A nanobody against a phage HAD-like domain protein

The surface covered by the nanobody was a tryptophan-rich patch where a loop ran into a helix, on a HAD-like domain containing protein from an uncultured Caudovirales phage. All structures here were computed, and every effect on binding was a prediction rather than a measurement.

Target sequence: MKLSFDFDGTLSRIDVQEYAKSLVESGHEVWIITSRYSAEAGMEKGWPWIEQQNLAVFSVAEECGILTERIIFTNGEAKINWIKSQGFAFHLDDDVDELMKISEGQDPCRPVNVDHFEWKKTCNVR

Starting nanobody: EVQLVESGGGVVQPGGSLRLSCVASRITEPLKYMAWYRQTPGNQRDWLATIADNGETFYADSVKGRFTVSRDNAKNTVYLQMNSLRPEDTALYYCRDVPGDYWGQGTLVTVSS

Backbone model:
Amino acid sequence: MKLSFDFDGTLSRIDVQEYAKSLVESGHEVWIITSRYSAEAGMEKGWPWIEQQNLAVFSVAEECGILTERIIFTNGEAKINWIKSQGFAFHLDDDVDELMKISEGQDPCRPVNVDHFEWKKTCNVR
Amino acid sequence: EVQLVESGGGVVQPGGSLRLSCVASRITEPLKYMAWYRQTPGNQRDWLATIADNGETFYADSVKGRFTVSRDNAKNTVYLQMNSLRPEDTALYYCRDVPGDYWGQGTLVTVSS
């Protein structure tokens, strides 16, 4: 199964990291899709701190076993633009506006709000 | 539109300290990053330090350990505490709102004996 996770407010949480790690260990394809700027995009805008800030994303990815090539920085753009037609079964996020855009985007990907009480059961992952 | 006003610049001897302030007003959206830059004549603005809305701080190598960025959310104010100042720290210091891309007018720091 192919899944994506937001970082801030989602994979930045230990409980979400533990779940993502368990999915990777079970042979699922796990991605990070974050609205953060890439280090390259940040440097072009004169925001060199973005590289330092993004170290946390790569550190968590390594801890969870998420491959570096499976990390997408949208540079502030809507995540549906990277999810649409890409075969994601679920996208996990805390941002209601992003989840709503996915739900309304007419894509099979199911948005999951990690602030929901029973969010793990919503993913329906075996 | 956001307005940013820097203050606290002045003349100080080498080894001295200054605390700069940046007061934000006319805020219509949350400020995600507040950053400090400086500029010397004939050069581009150099990044120094940034504080994010979650309190994370970031520093350029040239000032790490000497400068500290902080914020007071109740006053919509960001500070730059500058210690162990050197003559090469002489510059016009700016704060910047990011990603809204607003700048203050700058405050002059002169480090001279």

Numbering ran sequentially along each chain, without an antibody scheme. At the start, the target's helical W49 lay against the binder's Y33, A35, W47, T50, F58 and V98, while the target's loop residue W47 met binder V98 and P99. Binder Y33 hydrogen-bonded to target Q53, binder Y37 to the backbone of target G46, and the backbone of binder Y59 to target Q52. Each step made swaps in the binder and was compared with the working design, the best one so far.

1. Y33R ranked far lower than the start and was dropped. The CDR1 tyrosine had rested against target W49, I50 and Q53, besides hydrogen-bonding to Q53. With arginine the complex could not be modelled reliably; a long, positive side chain may have suited this partly hydrophobic spot poorly.

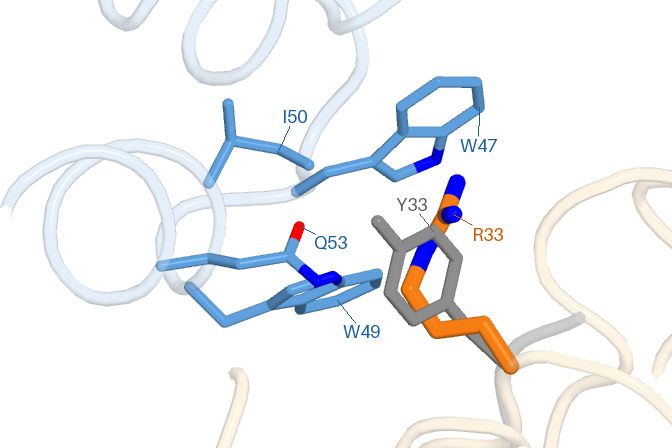
Y33R laid onto the earlier pose near target W49, I50 and Q53, with the old side chain gray, the new one orange and target residues blue. These views use one predicted model apiece and draw its polar contacts as dashes; the description keeps to bonds found in a majority of the models.

2. With T50Q and V98F, computed binding went down sharply, and neither swap was kept. T50 in CDR2 had touched target W49, and V98 in CDR3 both target tryptophans. No trustworthy pose emerged. Both replacements were larger, so crowding was plausible, but their effects could not be separated.

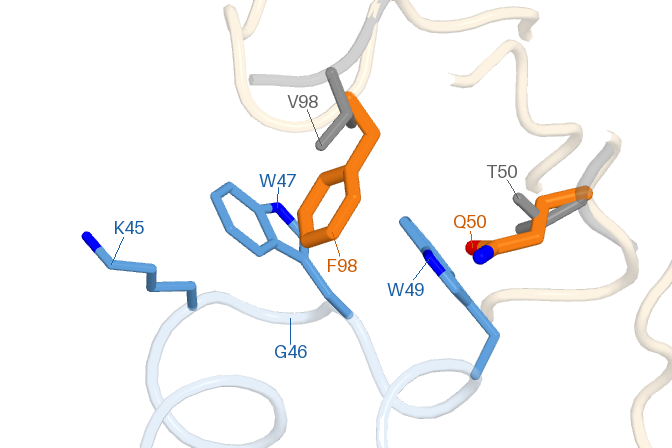
T50Q and V98F overlaid on the earlier pose, with target G46, W47 and W49.

3. P99F came out far behind in the prediction and was discarded. The CDR3 proline had leaned on target W47, and the variant's placement was too uncertain to assign contacts. Phenylalanine added bulk and removed proline's restraint on the backbone, either of which might have disturbed the loop.

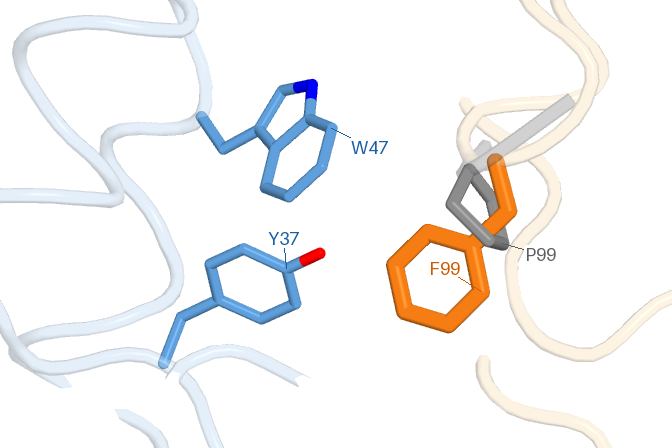
P99F beside target Y37 and W47.

4. T50W also ranked far lower, leaving the start as the working design. The small threonine had sat directly against target W49, and its replacement gave no dependable pose. There was probably no room for another indole ring there.

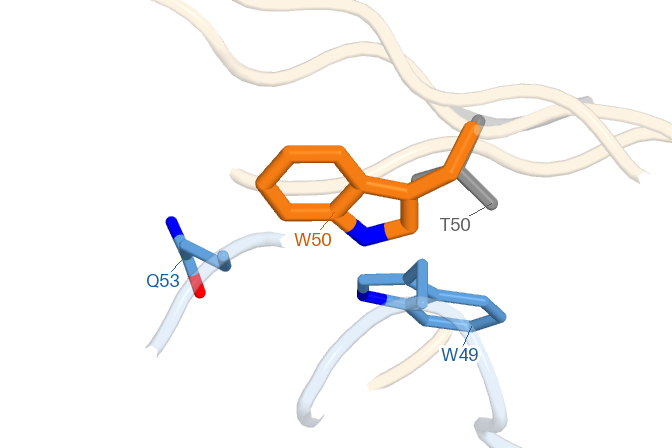
T50W superimposed on the earlier pose, near target W49 and Q53.

5. Y33W with Y59F left predicted binding about level, and the pair was not adopted. W33 kept contact with target W49 and I50 and reached target W47, but gave up Q53, hydrogen bond included. F59 in CDR2 still bonded to target Q52, as expected of an interaction made through the main chain. Binder R96 gained a hydrogen bond to the backbone of target G46, so gains and losses may have cancelled.

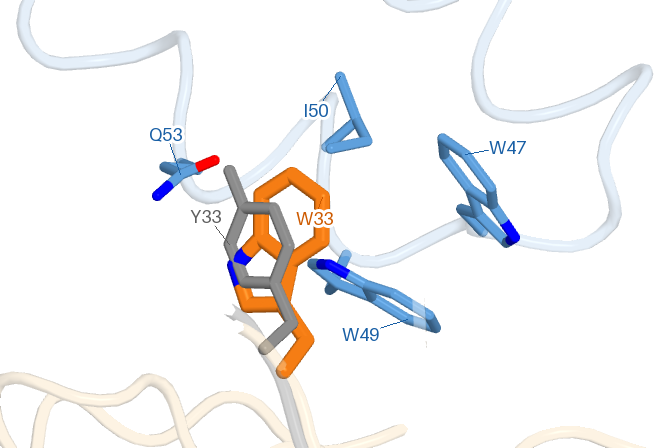
Y33W among target W47, W49, I50 and Q53.

6. T50V and F58M together fell far behind in the prediction and were set aside. T50 had touched target W49, while the F58 ring in CDR2 had spanned W49, Q52 and Q53. The variant had no reliable placement. Valine nearly matched threonine in shape, which cast suspicion on the lost ring, although neither swap was tried alone.

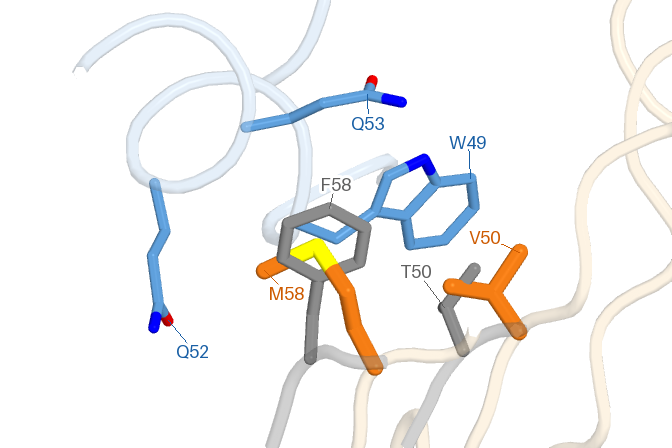
T50V and F58M next to target W49, Q52 and Q53.

7. Computed binding went down steeply with F58T, which was not kept. Threonine still touched target W49 and Q52, and it replaced the ring's contact with Q53 by a hydrogen bond; binder E56 also settled against Q53. However, binder Y33 lost its hold on Q53, and binder Y37 lost its bond to the target G46 backbone. The new polar contact apparently could not replace a broad ring that helped seat the whole nanobody.

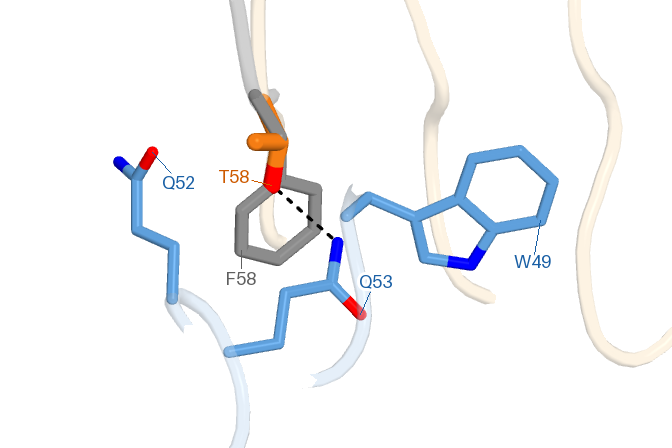
F58T with target W49, Q52 and Q53.

8. The pair T50E and E56Y ranked far lower and went no further. In CDR2, E56 had only grazed target Q53, whereas T50 had been up against W49. The model could not place this variant with confidence. Burying a carboxylate beside the indole seemed the likelier problem, though the tyrosine could have contributed.

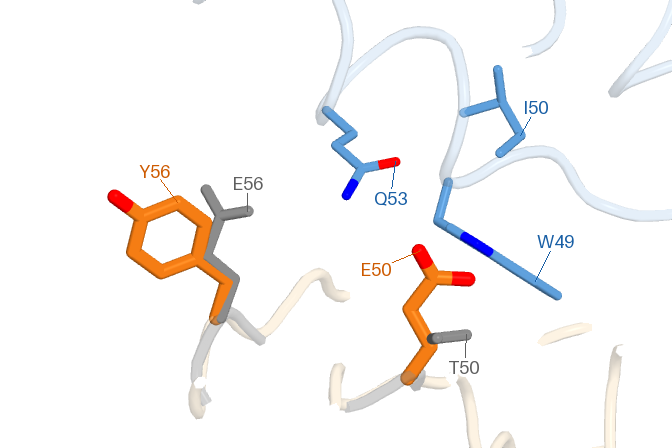
T50E and E56Y laid onto the earlier pose, facing target W49, I50 and Q53.

9. E29D combined with P99F came out behind in the prediction, so the working design stayed. Position 29 in CDR1 made no lasting target contact with either side chain. F99 retained the proline's contact with target W47 and added target Y37, while binder Y33 slipped off target I50. Phenylalanine could thus be accommodated without an overall gain. The contacts did not explain why the drop was milder than with P99F alone.

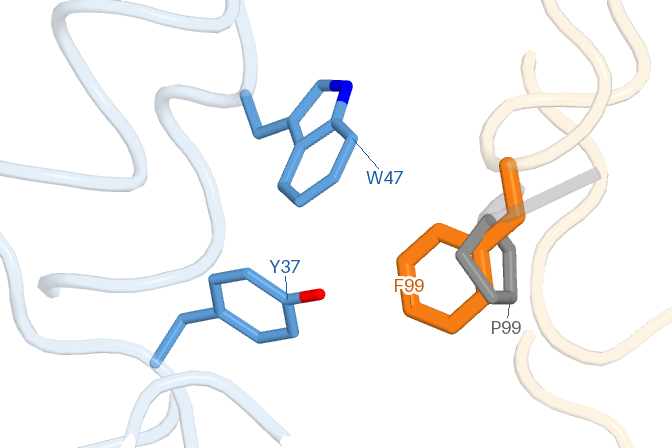
P99F shown with target Y37 and W47.

10. V98K sent computed binding far down and was rejected. Valine had offered a compact, nonpolar surface to target W47 and W49, and with lysine no credible pose remained. Its length, its charge or both probably fitted badly beside these rings.

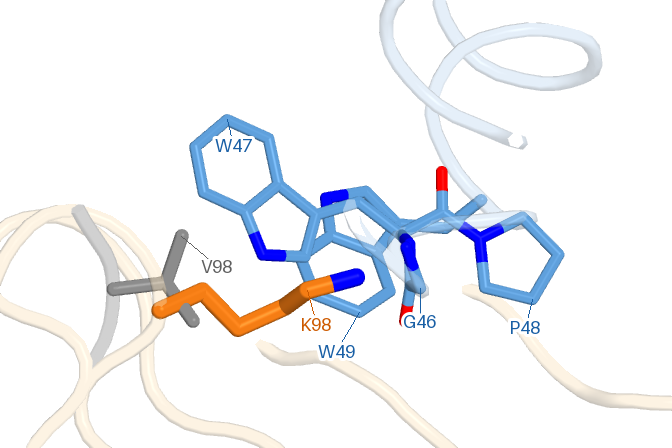
V98K overlaid on the earlier pose, alongside target W47, P48 and W49.

11. F58N ranked far lower and was not carried forward. With the complex now uncertain, nothing could be said of asparagine's contacts. As with threonine, a small polar group presumably could not cover target W49, Q52 and Q53 as the ring had.

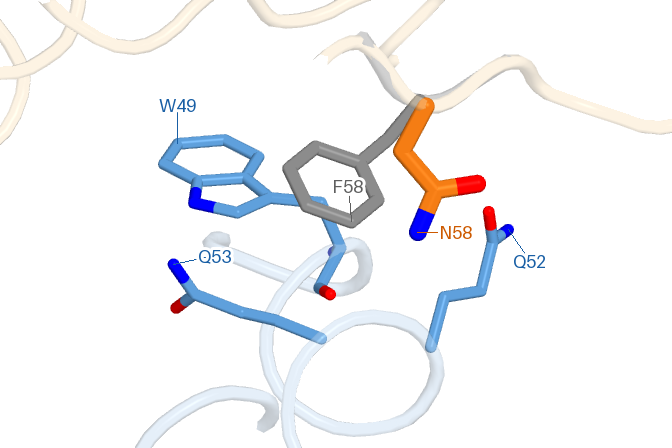
F58N superimposed on the earlier pose at target W49, Q52 and Q53.

12. F58I likewise came out far behind in the prediction and was dropped. Isoleucine preserved hydrophobicity against the target helix, yet produced no reliable pose. This suggested that the flat, extended shape of phenylalanine mattered too.

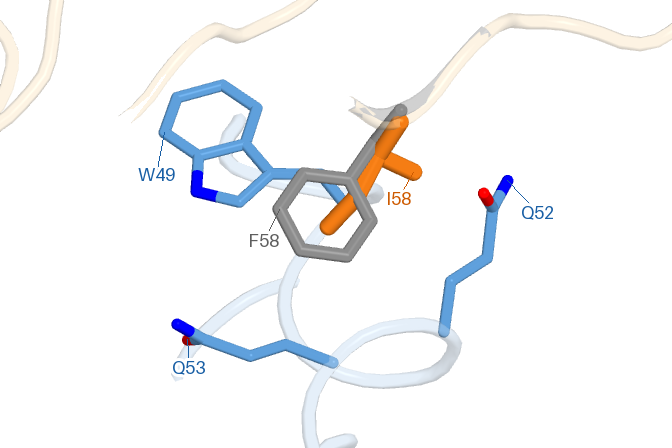
F58I laid onto the earlier pose, with target W49, Q52 and Q53.

13. For T50R with F58M, computed binding went down heavily, and the start remained the working design. Both original residues had bordered target W49, and the variant could not be placed dependably. A long, charged residue at 50 and the missing ring at 58 were each plausible causes.

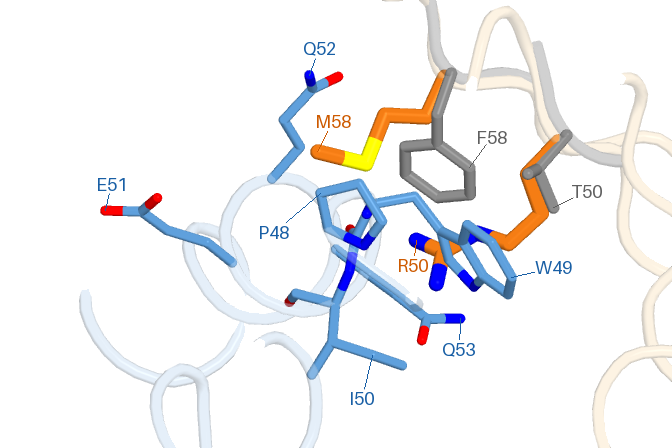
T50R and F58M overlaid on the earlier pose, along target P48 to Q53.

14. Y33D with R96M ranked higher and became the working design. Aspartate kept a hydrogen bond to target Q53 but surrendered the tyrosine's nonpolar contacts with W49, I50 and Q53. In CDR3, R96 had brushed target K45, G46 and W47; methionine brushed only W47. Binder P99 also lost its contact with target W47, so the contacts alone did not explain the gain. Removing a positive charge near target K45 may have helped, but neither swap was isolated.

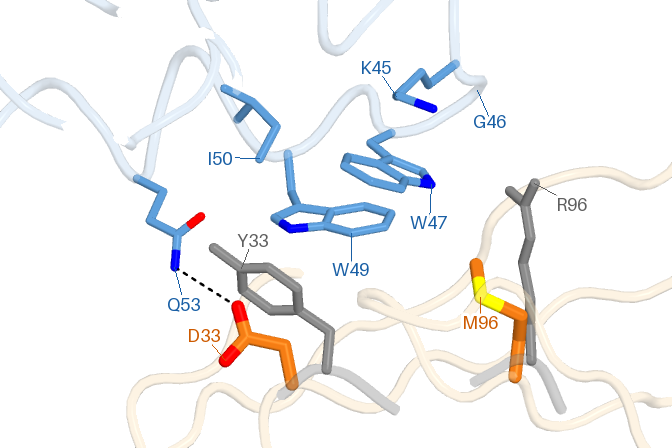
Y33D and R96M with target K45, G46, W47, W49, I50 and Q53.

15. D33I and F58N came out far behind the new working design in the prediction, and both were discarded. Isoleucine could not reproduce the aspartate's hydrogen bond to target Q53, and asparagine again removed the ring from the target helix. No convincing pose was found. Since F58N alone had already fared badly, this said little about isoleucine at 33.

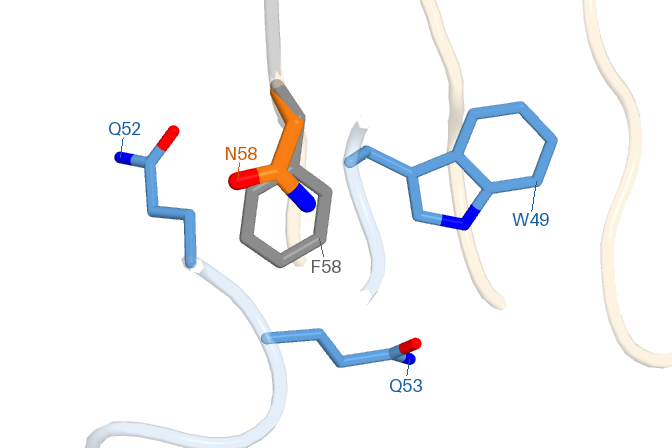
F58N laid onto the earlier pose, near target W49, Q52 and Q53.

16. A35D ranked far lower and was not retained. The CDR1 alanine's methyl group had lain against target W49, and aspartate left the binding mode unresolved. A larger, charged group was probably hard to bury in so snug a place.

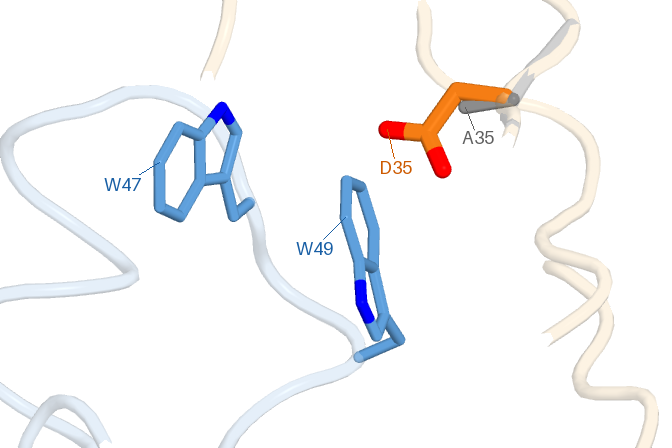
A35D superimposed on the earlier pose, beside target W47 and W49.

17. With V98A, computed binding went up, and the swap joined the working design. Alanine still touched target W47 and W49. Binder D33 now lay against target W49 and hydrogen-bonded to it, and binder P99 gained contact with target Y37. Trimming the side chain seemingly let its neighbours approach more closely, consistent with the poor showing of the variants carrying lysine or phenylalanine here.

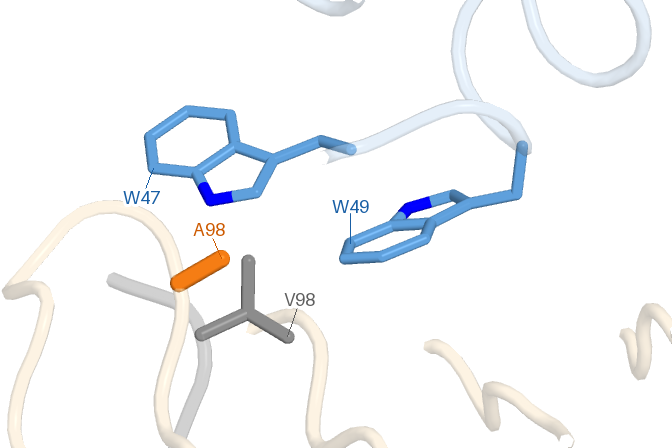
V98A with target W47 and W49.

18. A35V with P99G fell far behind in the prediction, and the working design stood. A35 had touched target W49, and P99 target Y37 and W47; the variant gave no trustworthy pose. Valine may have crowded W49, or glycine may have loosened CDR3 while removing its contact surface.

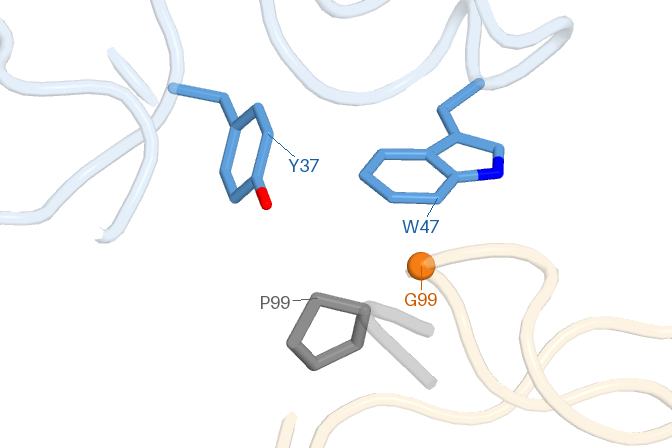
P99G overlaid on the earlier pose, with target Y37 and W47.

The best design overall came from step 17 and carried Y33D, R96M and V98A. It ranked higher than the start, with a moderately confident predicted interface.

Final nanobody: EVQLVESGGGVVQPGGSLRLSCVASRITEPLKDMAWYRQTPGNQRDWLATIADNGETFYADSVKGRFTVSRDNAKNTVYLQMNSLRPEDTALYYCMDAPGDYWGQGTLVTVSS

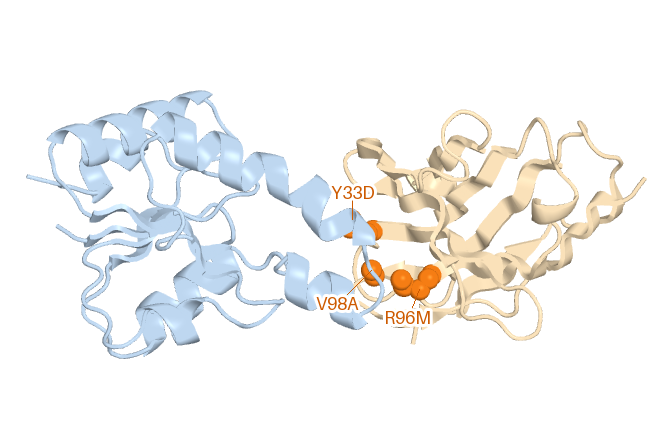
The whole final complex, with the target pale blue, the binder pale orange and the side chains changed from the start as orange spheres.

The predictions favored a binder that left room for target W49 and surrounded it closely: small side chains at binder positions 35, 50 and 98 (alanine, threonine and alanine), with phenylalanine at 58 extending over target Q52 and Q53. At 33 they favored aspartate, hydrogen-bonded to target W49 and Q53, though it was only tested together with methionine at 96, which ended up against target W47. Binder P99 covered target Y37 and W47. In the framework, never varied, binder W47 met target P48 and W49, and binder Y37 bonded to the target G46 backbone. The changes to avoid, by these predictions, were added bulk or charge at 35, 50 and 98, arginine at 33, a non-aromatic residue at 58 and replacement of the proline at 99.